# Designing a nanobody against an Ottowia peptidoglycan-binding domain

The target is a peptidoglycan-binding domain-containing protein from Ottowia: MVTAPLPGRPEPAPVVAPARLTLRDAQTRLNGMGYDAGPADGVVGRRTAAALRAFQRDHGLPDSGRLDEATRQALTAPR

The starting nanobody, numbered sequentially along its chain: QVQLVESGGGLVQPGGSLRLSCAASGSISSINNHGWYRQAPGKQRELVAHIYRNGYTYYADSVKGRFTISRDNAKNTVYLQMNSLKPEDTAVYYCNERHLKPGPGGGGYTPAYESWGQGTQVTVSS

Structure prediction before any mutation:
């Protein structure tokens, strides 16, 4: 009988193919689209949260103000 | 006062096509965002498509692959090409323009105000 699999099982391959849009990248895209996200500094401040909510409402997403996976996908749509 | 005027609506059979136009009576700038929304009887107005100043487009899932938004900046006109129309596409379609101004943070833009058209009826029926 074959013994148990190798110890230290490798980390699973990423489940989702698309690149993970960083918060800084999201802020840059929001600003370029005319949603005032404030500085693209990778920090969720008041302006970034408001910009995310406005983008989410415009795209029929829950307006959480957070960069969730659905919001990342909408922001990475083809140019 | 800037006004947006939609045209191109009408009655069409399922599977048919229509092209909506949205023309501004005043100046339109290529720095603005444009969109098409629709409202069916008894429903809330919903986004159909956006075209952003940076050229990105967005489509609602229900129209993706069938509708195309485009913009002709020389004519100050935004278009919505609607193919493979279905009865559920029946609605009043509204054009939207979001006027932008450069933001203080450089490289970005911020909203200044919005303009809406009066709407054009699209009816998809046998």
């Amino acid at each position: 009988m074959v013994t148990a699999p190798l110890p230290g099982r490798p980390e699973p391959a990423p489940v989702v193919a698309p690149a993970r849009l960083t918060l800084r990248d999201a802020q840059t895209r929001l600003n370029g689209m005319g949603y005032d996200a404030g500085p693209a500094d990778g920090v969720v401040g008041r302006r970034t949260a408001a910009a995310l909510r406005a983008f989410q409402r415009d795209h029929g997403l829950p307006d959480s103000g957070r960069l969730d996976e659905a919001t990342r996908q909408a922001l990475t749509a083809p140019r | 006062q800037v006004q947006l005027v939609e045209s191109g609506g009408g009655l069409v059979q399922p599977g048919g096509s229509l092209r909506l136009s949205c023309a501004a009576s005043g100046s339109i700038s290529s720095i603005n965002n444009h969109g098409w929304y629709r409202q069916a009887p008894g429903k809330q107005r919903e986004l159909v498509a956006h075209i952003y100043r940076n050229g990105y487009t967005y489509y609602a899932d229900s129209v993706k692959g069938r509708f195309t938004i485009s913009r002709d900046n020389a004519k100050n006109t935004v278009y919505l090409q609607m193919n493979s129309l279905k009865p559920e596409d029946t609605a009043v379609y509204y054009c939207n323009e979001r006027h932008l101004k450069p933001g203080p943070g450089g490289g970005g833009y911020t909203p200044a105000y919005e303009s809406w058209g009066q709407g054009t009826q699209v009816t998809v029926s046998s």

All structures and effects described here are computed predictions, and real binding may differ.

## CDR3 and CDR2 at the target's D36 and M33

The first variant is G108T, in the binder's CDR3, where the glycine only grazes the target's N31. The mutation is predicted to stabilize the complex, and this design becomes the template for further changes. T108 rests against the target's N31 and D36 and hydrogen bonds to D36. Threonine probably helps by offering both a hydroxyl and some packing surface where glycine has no side chain.

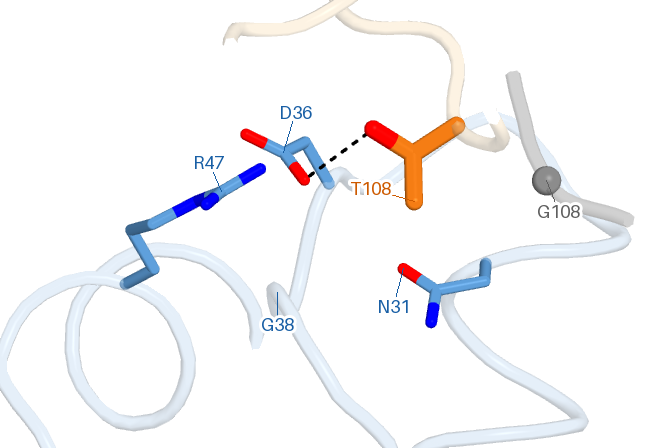
G108T near the target's N31 and D36, with the old residue in gray, the new one in orange and target residues in blue. Throughout, dashed lines are the polar contacts of just the one model drawn; the description keeps to bonds found in a majority of the models.

Y52K+Y109F replaces two binder tyrosines. In CDR2, Y52 lies against the target's M33 and Y35 and hydrogen bonds to Y35 and H59, while Y109 in CDR3 makes a backbone hydrogen bond with the target's D36. Predicted binding is much weaker, with no reliable pose. Phenylalanine could keep a backbone bond, which casts suspicion on the lysine, but the two effects are not separated.

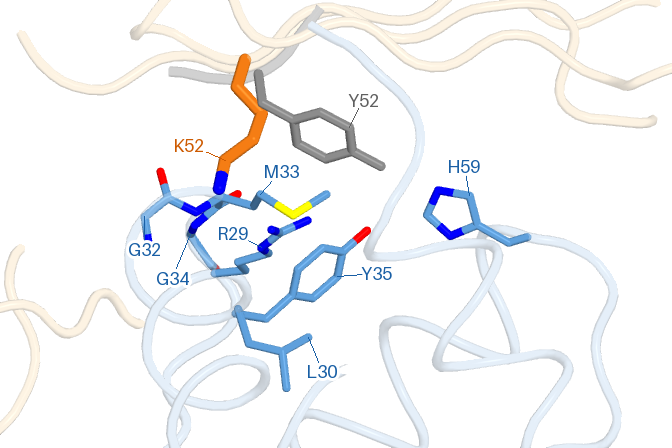
Y52K overlaid on the template's pose, near the target's M33, Y35 and H59.

G103E changes a CDR3 glycine that brushes the target's D36. Predicted binding is weaker, and the binder's placement becomes uncertain. Glutamate may be repelled by the aspartate, or the loop may need glycine's flexibility.

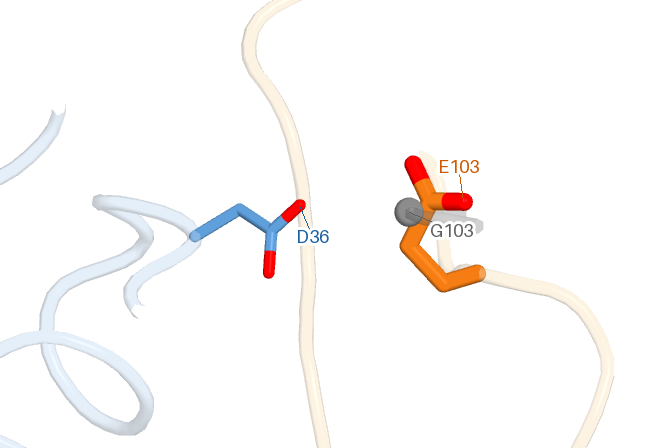
G103E beside the target's D36.

Y109L changes the binder residue whose backbone bonds to the target's D36. Predicted binding is about the same, so the template stays. Leucine keeps that bond, suggesting that the ring contributes little. The binder's T108 also gains contact with the target's G38 and R47, without evident benefit.

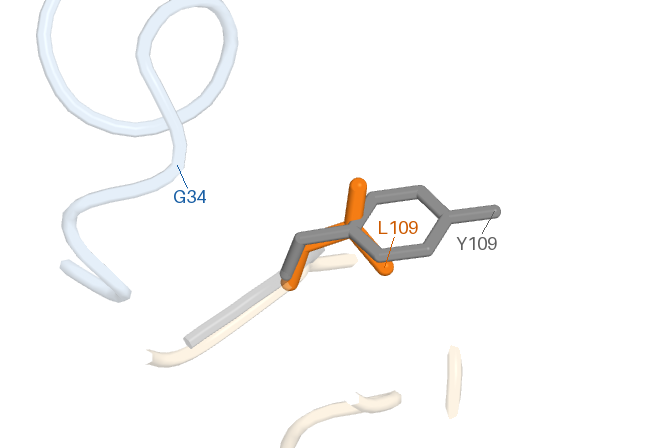
Y109L near the target's G34.

Y56W enlarges a CDR2 side chain that sits against the target's M33 and R79. The predicted stability of the complex hardly moves, and the mutation is set aside. Tryptophan covers the target's R29, M33 and P78 but leaves R79, perhaps an even trade.

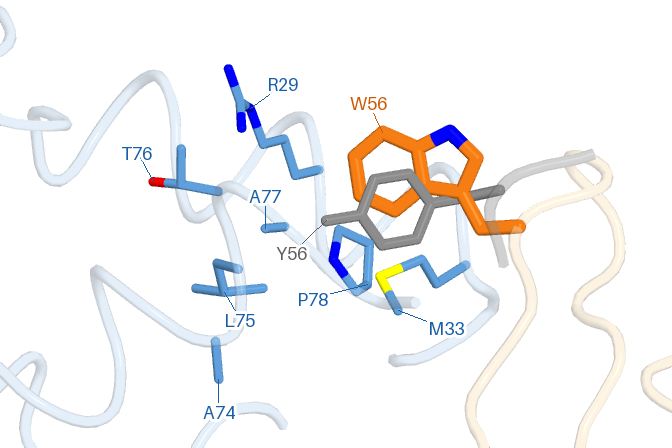
Y56W among the target's R29, M33 and P78.

Y52R replaces the binder ring that touches the target's M33, Y35 and H59. It is predicted to destabilize the complex severely, leaving no dependable pose. A long, charged side chain is probably a poor substitute for a ring on this partly hydrophobic surface.

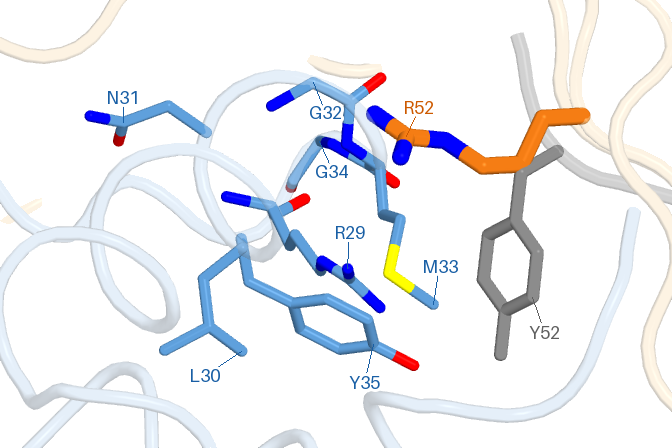
Y52R overlaid on the template's pose, near the target's M33 and Y35.

## Around the target's D58, Y35 and R47

R98Y+P104E alters two CDR3 residues. The binder's R98 forms a salt bridge with the target's D58, and P104 leans on the target's R47 and hydrogen bonds to it through the backbone. Predicted binding is far weaker, and no convincing pose emerges. Tyrosine cannot form the salt bridge, and losing proline may loosen the loop, so either could be responsible.

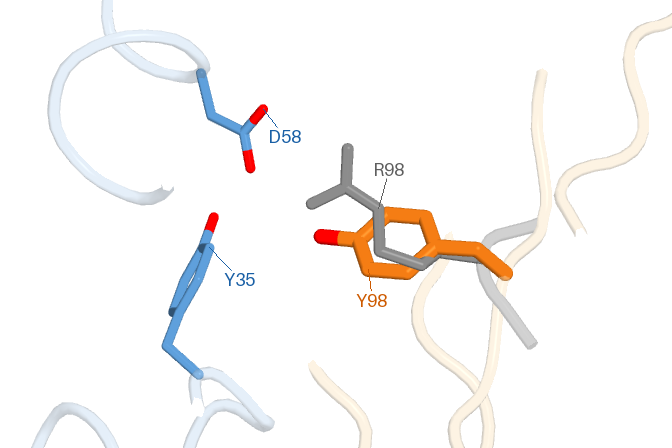
R98Y overlaid on the template's pose, beside the target's Y35 and D58.

P111R replaces a CDR3 proline that only just reaches the target's G34. Predicted binding is essentially unchanged, and the proline stays. The arginine makes similarly faint contact, as might be expected at the edge of an interface, although the binder's R98 picks up a hydrogen bond to the target's Y35.

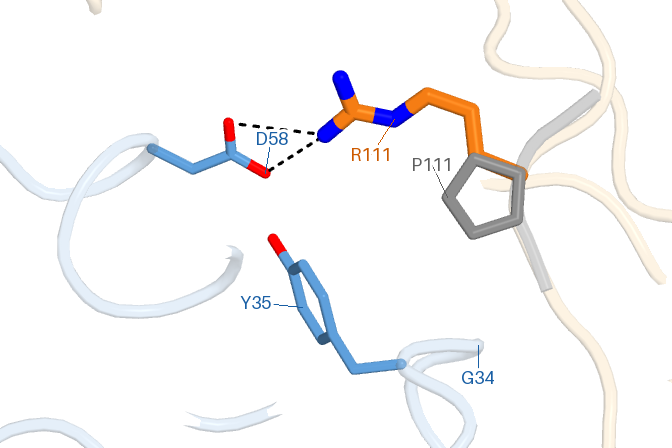
P111R near the target's G34, Y35 and D58.

Y52D puts a short, acidic side chain in place of the tyrosine that meets the target's M33, Y35 and H59. The complex is predicted to be strongly destabilized, with no clear pose. Aspartate likely offers too little surface to cover the methionine, and its charge would be costly to bury.

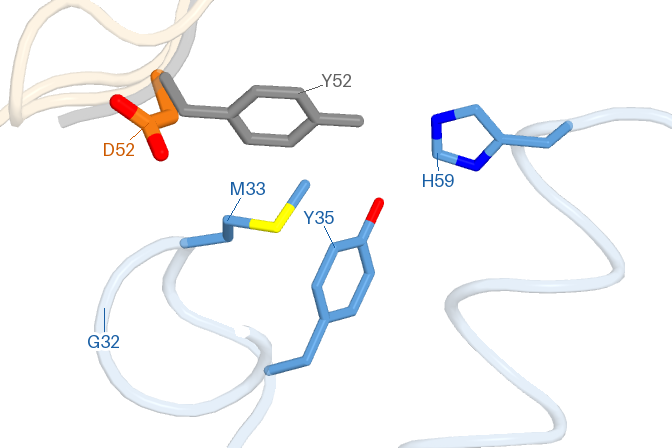
Y52D overlaid on the template's pose, near the target's M33, Y35 and H59.

With R98H, the binder's salt-bridge partner for the target's D58 becomes histidine. Predicted binding is much weaker, and the pose is unreliable. Histidine is shorter than arginine and mostly neutral, so this single mutation suggests that the position needs reach and positive charge.

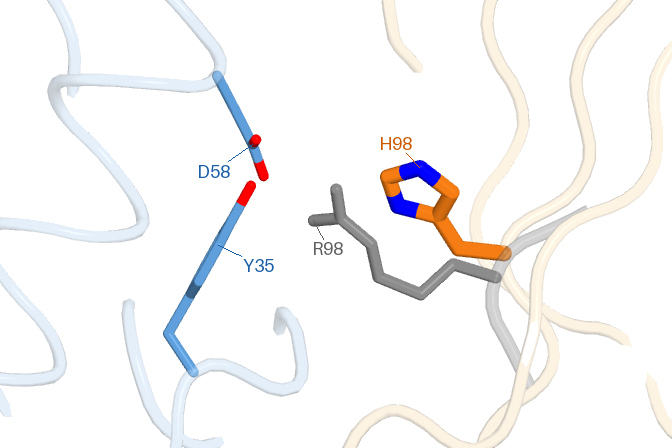
R98H beside the target's Y35 and D58.

## CDR2 and the surface from the target's G32 to its C-terminus

Y52K+Y109R makes both binder tyrosines basic: the one against the target's M33, Y35 and H59, and the one backbone-bonded to its D36. The pair is predicted to destabilize the complex greatly, and no trustworthy pose remains. Y52K is common to this variant and Y52K+Y109F, making it the likelier cause, though the arginine may contribute.

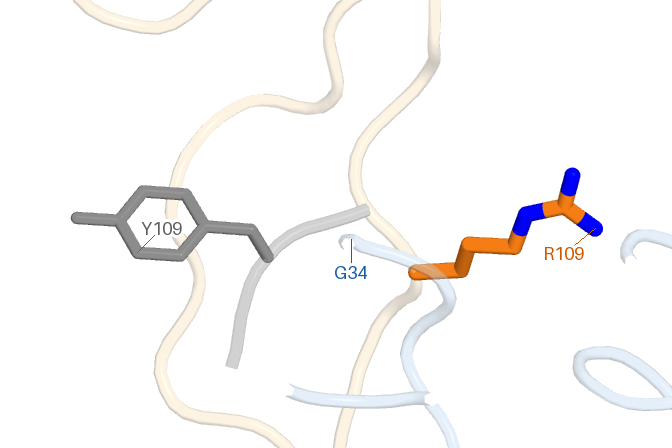
Y109R overlaid on the template's pose, near the target's G34.

Y52W+P104Y enlarges the binder's ring at the target's M33, Y35 and H59 and replaces the proline at its R47. Predicted binding is far weaker, without a settled pose. Tryptophan may be too bulky, or CDR3 may depend on the proline. This variant cannot distinguish the two.

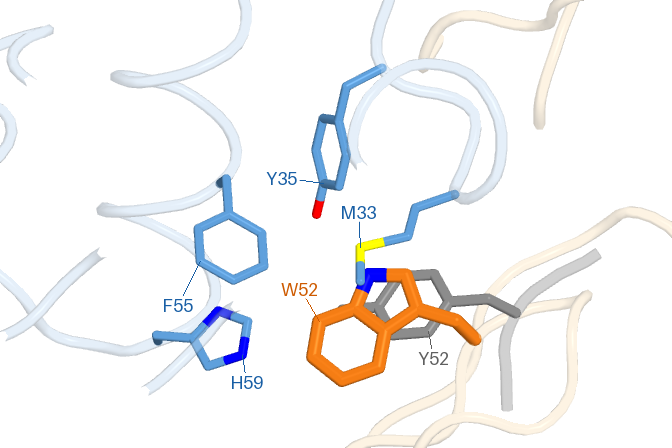
Y52W among the target's M33, Y35, F55 and H59.

G55Y adds a ring at a CDR2 glycine that skims the target's R79. A large destabilization is predicted, and the binder has no well-defined placement. Losing such a faint contact hardly explains this. Glycine may permit a turn that tyrosine strains, or the ring may not fit.

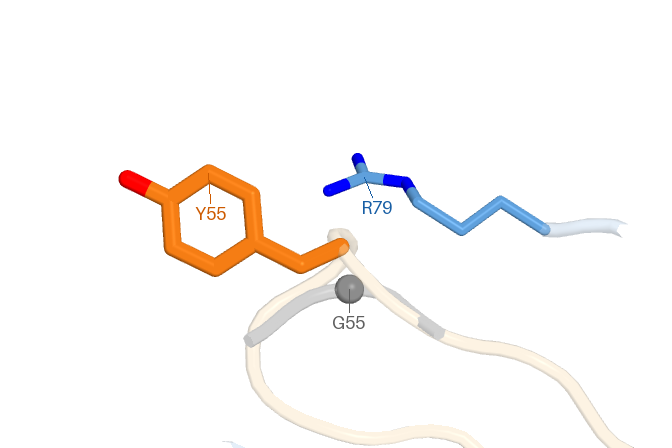
G55Y overlaid on the template's pose, beside the target's R79.

Y52L+Y109L puts leucine at the binder positions facing the target's M33, Y35 and H59 and its D36, respectively. Predicted binding is much weaker, with no credible pose. Since Y109L alone makes little difference, Y52L is the probable cause. Hydrophobicity apparently is not enough there, and tyrosine's shape or hydroxyl may matter too.

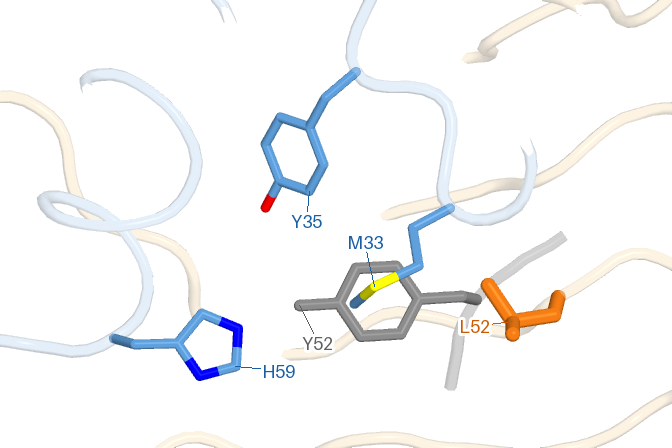
Y52L near the target's M33, Y35 and H59.

R53F changes a CDR2 arginine that lies across the target's G32 and M33. Predicted binding is much stronger, and this variant becomes the template. Phenylalanine keeps those contacts and extends to the target's G34, probably because a flat, uncharged ring suits the backbone that glycines leave exposed.

The rest of CDR2 adjusts too. The binder's Y52 trades packing against the target's Y35 for P78, its Y58 reaches the target's A77, and its T57 forms a backbone hydrogen bond with the target's R79.

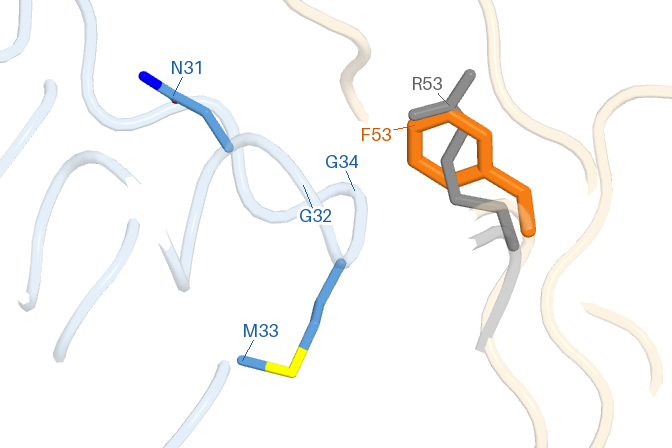
R53F beside the target's G32, M33 and G34.

Next door, N54T replaces a binder asparagine that touches the target's G32 and hydrogen bonds to its backbone. This is predicted to destabilize the complex substantially. Threonine makes no lasting contact, and the binder's Y52, T57 and Y58 lose contacts with the target's P78 and R79. The asparagine's amide may hold CDR2 in a position that a shorter, branched side chain cannot maintain.

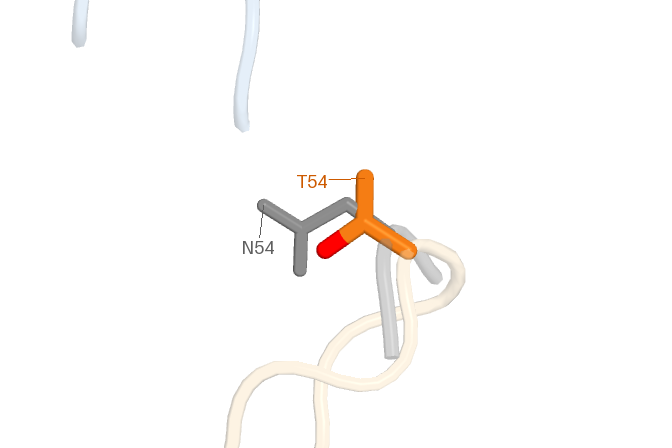
N54T, with the template overlaid on the variant's pose and no target residue close enough to draw.

## The target's R29, D36 and D58

Y56W+Y109L combines two earlier mutations. In this template, the binder's Y56 rests on the target's P78 and R79, and Y109 still bonds to its D36 through the backbone. Together they are predicted to stabilize the complex, and both join the template.

W56 spans the target's R29, M33, P78 and R79, while L109 keeps the backbone bond. The binder's T108 reaches the target's G38 and T110 gains a hydrogen bond to D36, though Y52 loses its bond to the target's H59. Each mutation alone was about neutral before R53F, so the gain could come from the adjusted CDR2, from the pairing or from both.

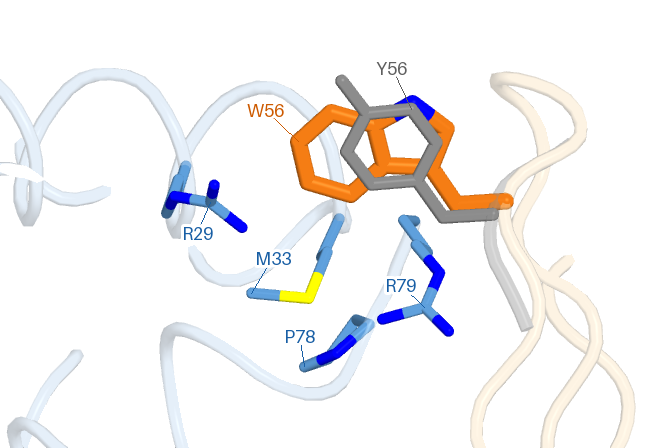
Y56W among the target's R29, M33, P78 and R79.

G107N+P111R changes a CDR3 glycine with no persistent target contact and the proline that grazes the target's G34. Predicted binding is weaker, so neither is kept. N107 finds no steady partner, while R111 forms a salt bridge with the target's D58. The binder's Y52 regains its bond to the target's H59, but H50 loses contact with D58 and T110 loses its bond to D36. The arginine may disturb existing contacts, or the asparagine may restrict the loop.

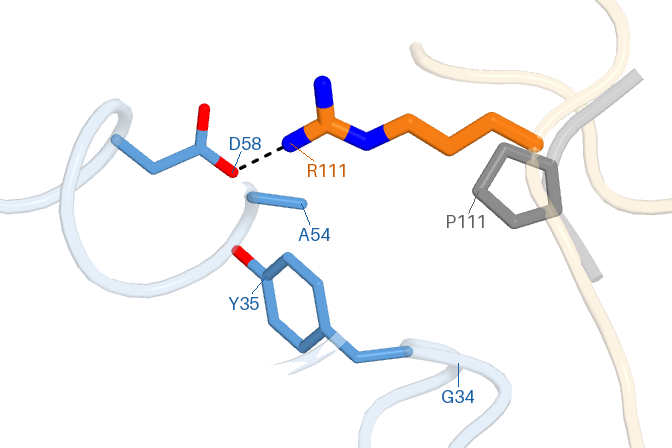
P111R near the target's G34, Y35 and D58.

## What this target wants from a binder

The best design carries G108T+R53F+Y56W+Y109L. Its predicted binding is much stronger than that of the starting nanobody, and its interface is modelled with confidence.

Its sequence is: QVQLVESGGGLVQPGGSLRLSCAASGSISSINNHGWYRQAPGKQRELVAHIYFNGWTYYADSVKGRFTISRDNAKNTVYLQMNSLKPEDTAVYYCNERHLKPGPGGGTLTPAYESWGQGTQVTVSS

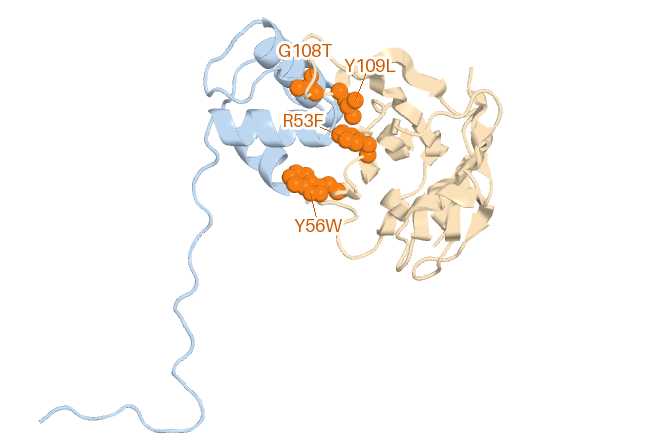
The final complex, with the target in pale blue, the binder in pale orange and the side chains that differ from the start as orange spheres.

The predictions favor an aromatic CDR2 covering the target's G32 to G34 and its C-terminal residues. On the binder, that means tyrosine at 52, phenylalanine at 53 and, in the final combination, tryptophan at 56. Asparagine at 54 and glycine at 55 appear to support this arrangement, while Y58 rests on the target's H59, A77 and P78.

In CDR3, they favor polar contacts: arginine at 98 for the target's D58, and threonine at 108 for its D36 and R47. Position 109 bonds through its backbone and accepts tyrosine or leucine. Proline at 104 is worth keeping, although it was never changed alone.

The predictions argue against charge or leucine at binder position 52, loss of the arginine at 98, threonine at 54, a bulky ring at 55 and an acidic residue at 103, near the target's D36. An extra salt bridge to the target's D58 brings no predicted gain in the one variant that forms it, where other contacts are lost.